A phenylalanine on one of the target's strands sat in the middle of this binding site, with a helix to one side and the protein's C-terminal strand to the other. The target was a GIY-YIG nuclease family protein from Eubacteriales, and the binder was a 120-residue nanobody. Every structure and change in binding described here was computed, not measured.

Target sequence: MAYYTYIIRCEDDSLYTGITTDLTRRFAEHEGKGSKGAKYTASRRPIRFEAAWELPDRAHASKLEYRLKTLAKSDKELLIRGETPADLGLLPYTRIHIK

Starting nanobody: EVQLLESGGGEVQPGGSLRLSCAASGFTLSSYAMSWYRQAPGKQREWVSVILRSGQRLYAESVKGRFTISRDNAKNTLYLQMSSLRAEDTAVYYCARYDPDSPGSGTDSWGQGTLVTVKP

This is the structural model for those sequences.
Amino acid sequence: MAYYTYIIRCEDDSLYTGITTDLTRRFAEHEGKGSKGAKYTASRRPIRFEAAWELPDRAHASKLEYRLKTLAKSDKELLIRGETPADLGLLPYTRIHIK
Amino acid sequence: EVQLLESGGGEVQPGGSLRLSCAASGFTLSSYAMSWYRQAPGKQREWVSVILRSGQRLYAESVKGRFTISRDNAKNTLYLQMSSLRAEDTAVYYCARYDPDSPGSGTDSWGQGTLVTVKP
Repeated sequence: MAYYTYIIRCEDDSLYTGITTDLTRRFAEHEGKGSKGAKYTASRRPIRFEAAWELPDRAHASKLEYRLKTLAKSDKELLIRGETPADLGLLPYTRIHIK
Repeated sequence: EVQLLESGGGEVQPGGSLRLSCAASGFTLSSYAMSWYRQAPGKQREWVSVILRSGQRLYAESVKGRFTISRDNAKNTLYLQMSSLRAEDTAVYYCARYDPDSPGSGTDSWGQGTLVTVKP
């Protein structure tokens, strides 16, 4: 089972970081009217994925999520551009291709 | 009634190309996130690609640069253009819809699948 850590951009230009086993379902949950999304995105409409990474298990995805959540927004913006993905440490991730 | 019908599978030599189609009925395709998944013999189903309502497209690393997801809203049809095919791409390919407001978990509608065989 694949695990993903992701960053989404919300309509107020803020960034939300989370983990999931299914990127399609998770984004739709953030967009949905019900309670399946997150508290943060319930009041901030998500507009797109900015970055996502595949990891081999939940523990690794959670470690990446924690590291991303401790970064300033400006550092997250650099990661979104792909400029410093290796600087987050030694996690065995594969970056998802976004177009 | 929501229906998804995949087609376009077949046998191909390594390096070849195929275009898969997924004809949708009973809903407007562009109003939902639409995905391709695949399942190789003896393996679990794996995500391949998604096109979001906004048109944003995401791809698994294993298919990056080789596969392109797209949709034709006038024909209500989802596509997967596959190129530079490899033996490890051999699988049954499924298109899928997810409706976050539907009861249940995960993808709420699947097609029957279309078989792609890349000859060794």

Residues are numbered sequentially along each chain, not by an antibody scheme. That phenylalanine was the target's F49, and the binder's CDR2 loop surrounded it with L52, Q56 and L58. Nearby, the binder's R57 and Y59 paired backbone to backbone with the target's K99 and H97. Along the target's helix, E31 formed a salt bridge with the binder's R53, while T24 and R25 met CDR1 and CDR3, respectively. Each candidate was made from the best design so far, the baseline, and ranked against it.

Q56->L rendered the binder far less potent in the prediction. The glutamine had rested against the target's R48, F49 and I98 and hydrogen-bonded to the backbone of F49. With leucine, no reliable binding arrangement emerged. Leucine is similar in size but has no amide, so the missing hydrogen bond was a likely cause.

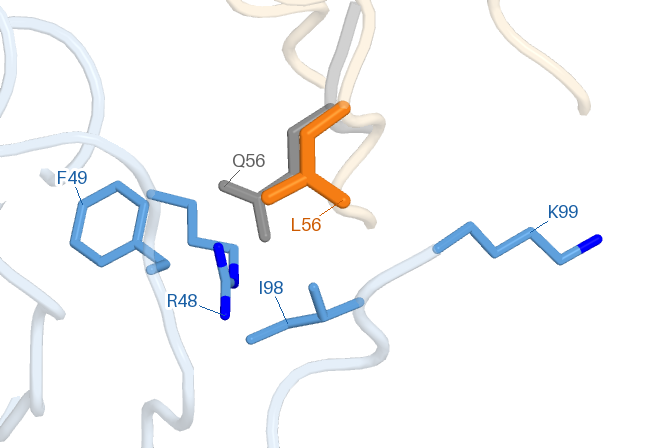
Q56->L laid onto the baseline's pose, with the old side chain in gray, the new one in orange, and target R48, F49, I98 and K99 in blue. In every panel, a dashed line is a polar contact in that particular model; the discussion ignores those that don't recur across predictions.

The binder was changed by L58->H, and what followed was a large predicted impairment. Leucine had occupied a greasy patch formed by the target's F49, I96 and I98. The histidine version could not be placed with confidence, perhaps because a flat, polar ring suited that patch poorly.

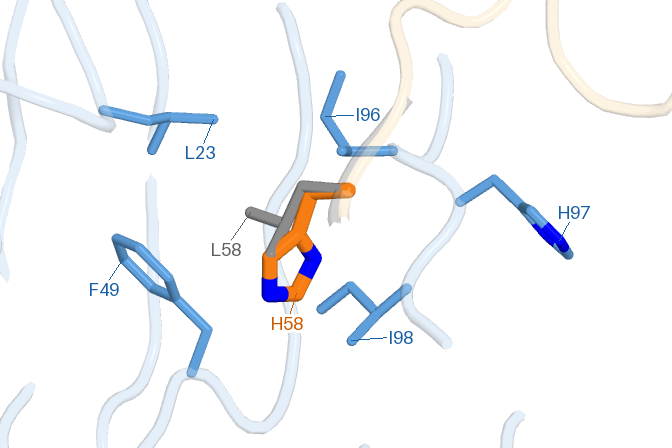
L58->H overlaid on the baseline's pose, among target L23, F49, I96, H97 and I98.

T107->P and its computed consequence for complex formation: a gain. This CDR3 threonine had made no lasting contact, and proline only grazed the target's D22. Around it, the binder's Y98 took over from Y37 in hydrogen-bonding to D22, and its P103 replaced Y98 and P100 against target A28. Proline restricts the backbone and may have settled the loop into a more useful shape. P107 joined the baseline.

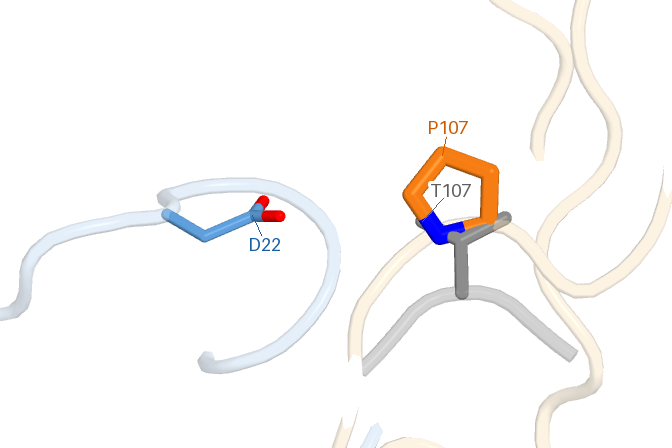
T107->P beside target D22.

If I had to sum up the prediction for Q56->G, it would be "much worse". Glycine left no side chain to lie against the target's R48, F49 and I98 or to reach the F49 backbone, and the complex became uncertain. Added flexibility in CDR2 may also have hurt.

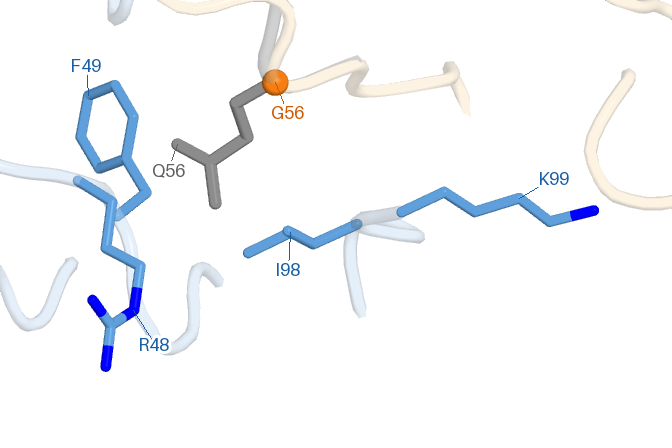
Q56->G on the baseline's pose, with target R48, F49, I98 and K99.

Y98->T/S105->T made the binder more potent, as modelled. In CDR3, Y98 had hydrogen-bonded to the target's D22 and lain across D22, T24 and R25, whereas the smaller threonine touched only T24. S105 had brushed target R25, and T105 brushed D22 as well. These contacts did not readily explain the gain, and neither replacement was tested alone. Both were carried forward.

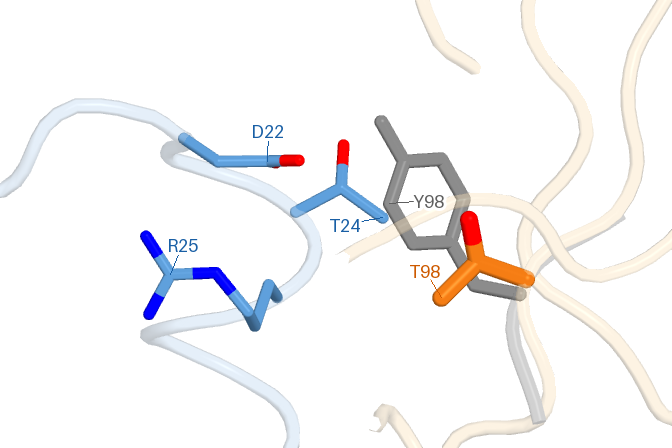
Y98->T with target D22, T24 and R25.

The next candidate carried Q56->F/P103->D, and expected binding fell sharply, with no dependable fit to the target. Phenylalanine could not reproduce the glutamine's bond to the target's F49 backbone. In CDR3, P103 had leaned on target R25 and A28, and aspartate exchanged its rigid ring for a charge. Either replacement could have done the damage.

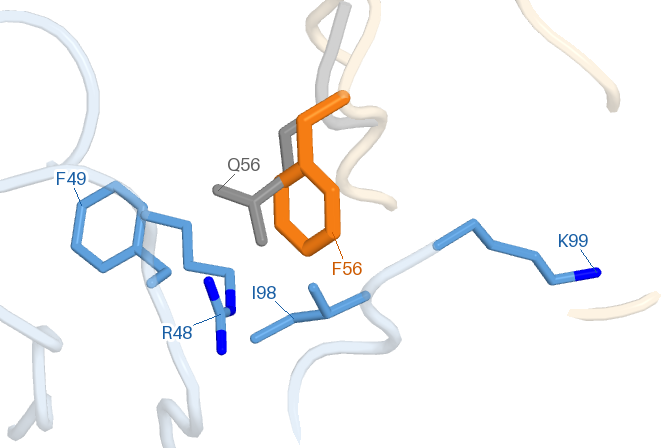
Q56->F superimposed on the baseline's pose, near target R48, F49, I98 and K99.

For Y59->Q, the predicted consequence was a large loss. The backbone hydrogen bond to the target's H97 survived, but the side chain now lay against H97, where tyrosine had lain against target K99. The binder's E61 also lost contact with H97. Backbone pairing alone seemed insufficient, and a broad ring along the lysine's hydrocarbon stem may have supplied the rest.

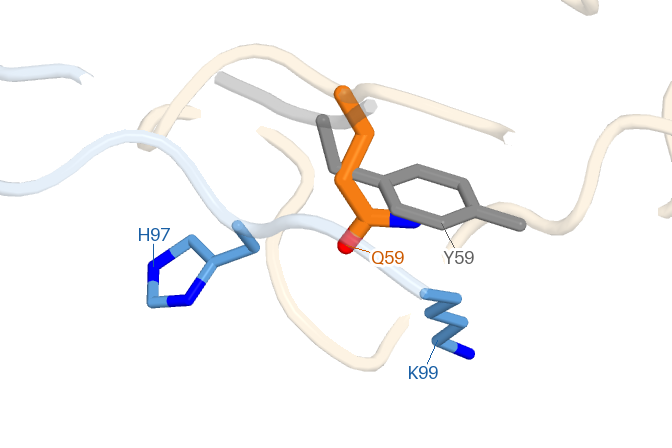
Y59->Q alongside target H97 and K99.

In brief, Q56->W/G104->E was computed to be far worse. Tryptophan put a bulky ring where the glutamine had fitted among the target's R48, F49 and I98. Glutamate added a charge where the binder's G104 had skimmed target R25 and E29. No trustworthy complex emerged, and the two effects could not be separated.

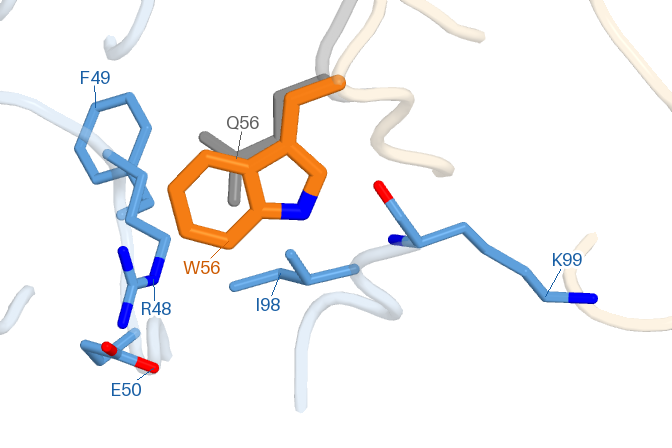
Q56->W laid onto the baseline's pose, with target R48, F49, E50, I98 and K99.

Q56->W/Y59->S left the binder with far lower predicted potency and no well-defined position on the target. The pair removed both the amide that bonded to the target's F49 backbone and the ring that lay along its K99, probably weakening CDR2's hold on both strands at once.

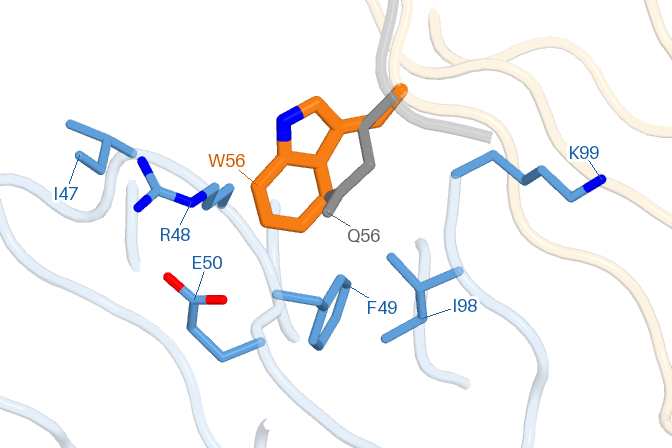
Q56->W on the baseline's pose, surrounded by target I47, R48, F49, E50, I98 and K99.

The binder was altered by Y59->R/G104->P, and modelled binding was severely impaired. Arginine put a positive charge where tyrosine had met the target's positively charged K99. Proline constrained a flexible spot that had lightly touched target R25 and E29. Both were plausible liabilities, though the variant's placement was too uncertain to confirm either.

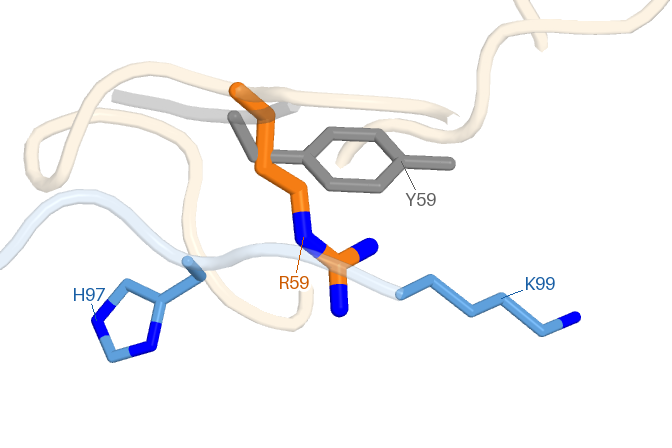
Y59->R next to target H97 and K99.

P107->T and its predicted effect on the complex: a loss. Restoring threonine removed the light touch on target D22, and the binder's P103 came away from target R25 and A28. The binder's Y37 regained its bond to D22, and its S31 gained a backbone hydrogen bond with target K33, but that lysine also sat near the binder's like-charged R53. This supported the idea that P107 helped by positioning CDR3, and the proline stayed.

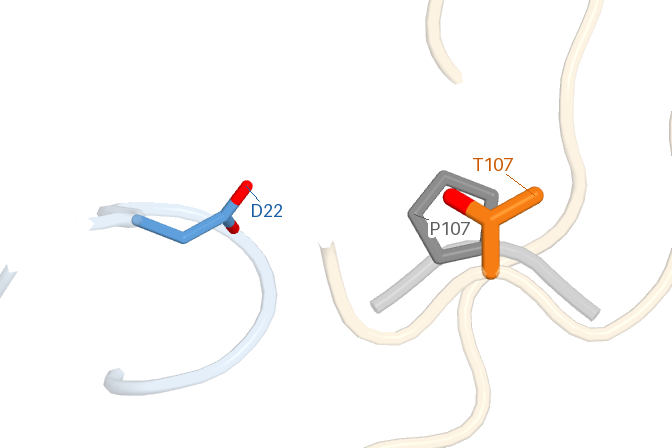
P107->T beside target D22.

My short verdict on R53->L/P103->T, going by the prediction, would be "far worse". Leucine could not keep the arginine's salt bridge with target E31, and threonine replaced the proline ring that had rested on target R25 and A28. No convincing complex was found. Both replacements faced the helix, and neither could be blamed alone.

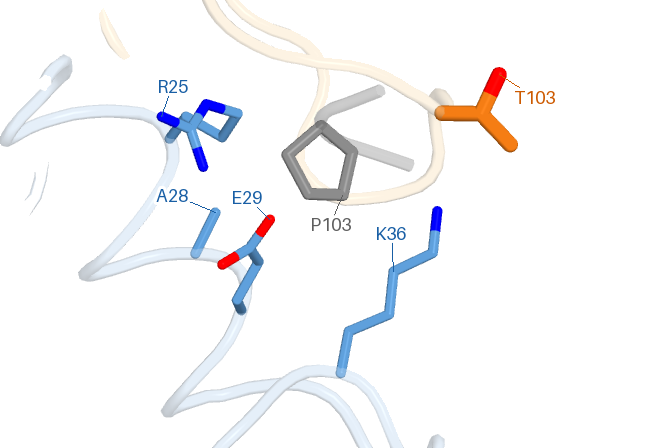
P103->T overlaid on the baseline's pose, with target R25, A28, E29 and K36.

S35->D rendered the binder more potent by prediction. In the baseline, this CDR1 serine had only just reached the target's T24. Aspartate sat against T24 and hydrogen-bonded to it, while the binder's L58 picked up contact with target I98. The slightly longer side chain, a good hydrogen-bond acceptor, probably bridged the gap more easily. D35 became part of the baseline.

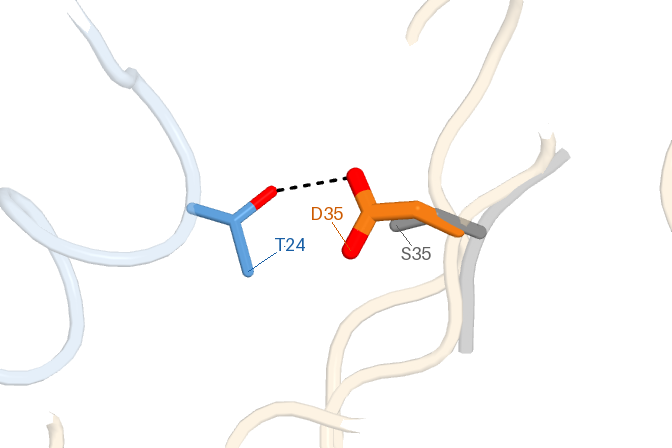
S35->D facing target T24.

After Q56->Y, what followed for computed binding was a steep decline. The glutamine's contacts with the target's R48, F49 and I98 gave way to an unresolved interface. Tyrosine can form hydrogen bonds, but its hydroxyl sits at the far end of a rigid ring, presumably out of position for the F49 backbone.

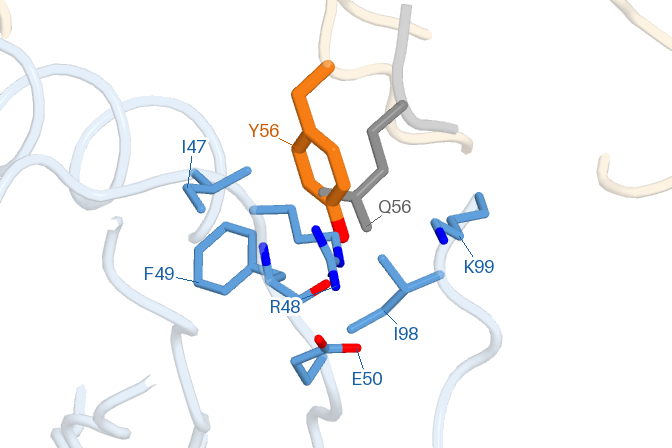
Q56->Y among target I47, R48, F49, E50, I98 and K99.

The modelled consequence of G106->I was a heavy loss. This CDR3 glycine had made only glancing contact with the target's D22 and R25, yet the isoleucine variant found no reliable seat. The loop may have needed glycine's backbone freedom, or simply lacked room for a large side chain.

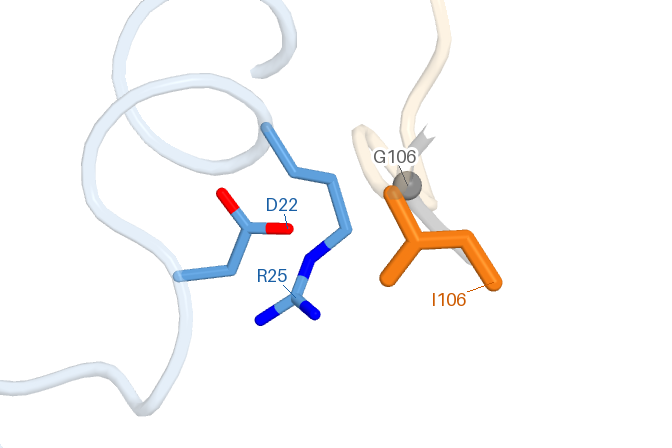
G106->I laid onto the baseline's pose, near target D22 and R25.

Summed up, P100->Q/G106->W was predicted to be much worse. Q100 pressed against the target's A28 and E31, which proline had merely skimmed along with G32. W106 lay on target R25, where glycine had hardly touched, while the binder's P103 lost its contact with R25. Closer contact at the replaced positions may have come at the expense of the loop's shape.

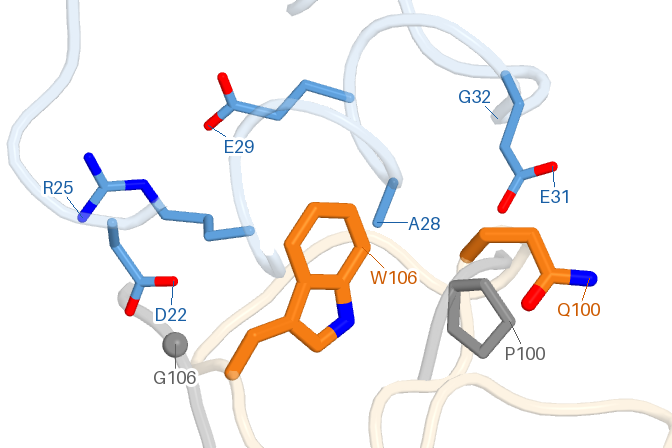
P100->Q/G106->W with target D22, R25, A28, E29, E31 and G32.

L52->Y made the binder's expected potency far lower. Leucine had nestled against the target's F27 and F49, and tyrosine kept both while also reaching T24. The contacts alone did not explain the drop, though a larger ring with a polar tip may have fitted awkwardly between helix and strand.

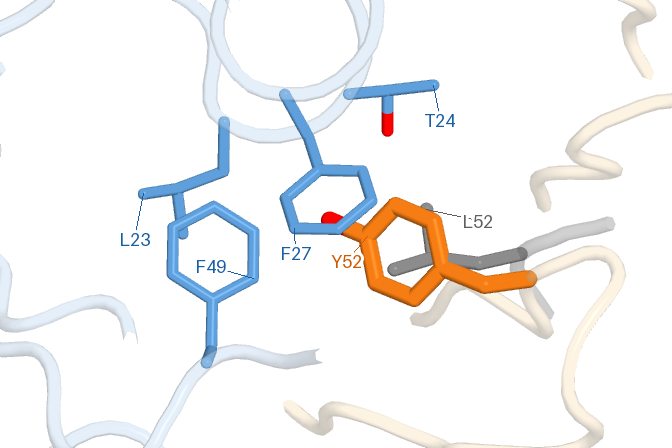
L52->Y among target L23, T24, F27 and F49.

The binder was changed by L58->M, with essentially no net effect on predicted binding. Methionine kept the leucine's contacts with the target's F49 and I98 and traded I96 for L23. Set beside the histidine result, this suggested that the patch accepted more than one aliphatic shape. The baseline kept its leucine.

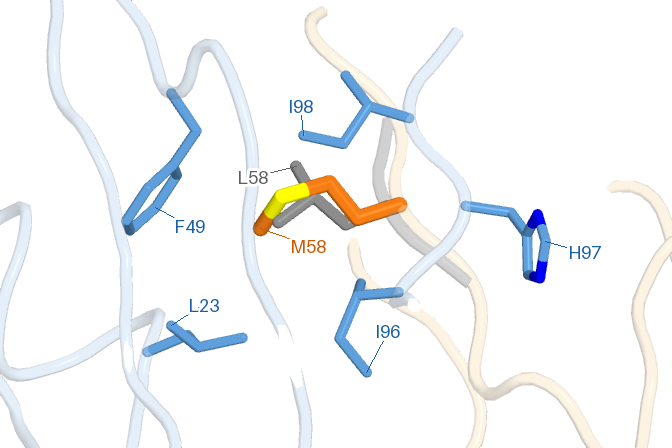
L58->M with target L23, F49, I96, H97 and I98.

The best design overall carried S35->D/Y98->T/S105->T/T107->P. It was predicted to bind far better than the start, through a confidently modelled interface.

Its sequence: EVQLLESGGGEVQPGGSLRLSCAASGFTLSSYAMDWYRQAPGKQREWVSVILRSGQRLYAESVKGRFTISRDNAKNTLYLQMSSLRAEDTAVYYCARTDPDSPGTGPDSWGQGTLVTVKP

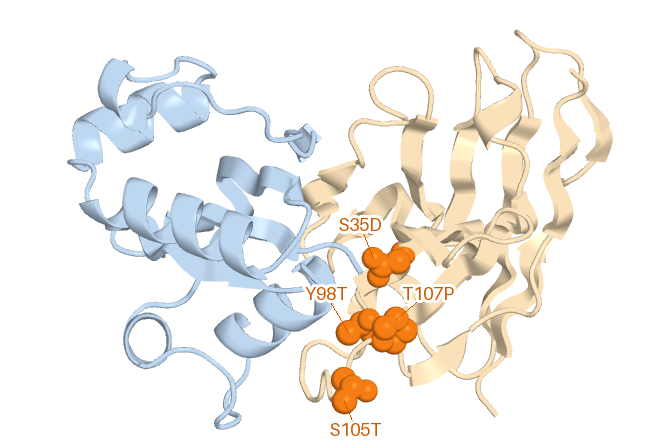
The whole complex, with the target in pale blue, the binder in pale orange, and the side chains of S35->D/Y98->T/S105->T/T107->P as orange spheres.

What the predictions favored, above all, was a closely fitted CDR2 around the target's F49. At binder position 56, that meant a glutamine able to bond to the F49 backbone, since leucine, glycine and tyrosine each fared far worse alone, as did the pairs containing phenylalanine or tryptophan. They favored leucine over tyrosine at 52, leucine or methionine at 58, and tyrosine at 59, lying along the target's C-terminal strand while the backbones paired. The binder's R53 supplied a salt bridge to target E31, although its contribution was never isolated.

Against the target's helix, the predictions favored aspartate at binder position 35 to bond with target T24, and a CDR3 with proline at 107 and threonines at 98 and 105, those two judged only as a pair. They argued against large side chains in place of the binder's G106, a polar ring in the greasy patch at 58, and any trade of Q56's amide for more hydrophobic surface.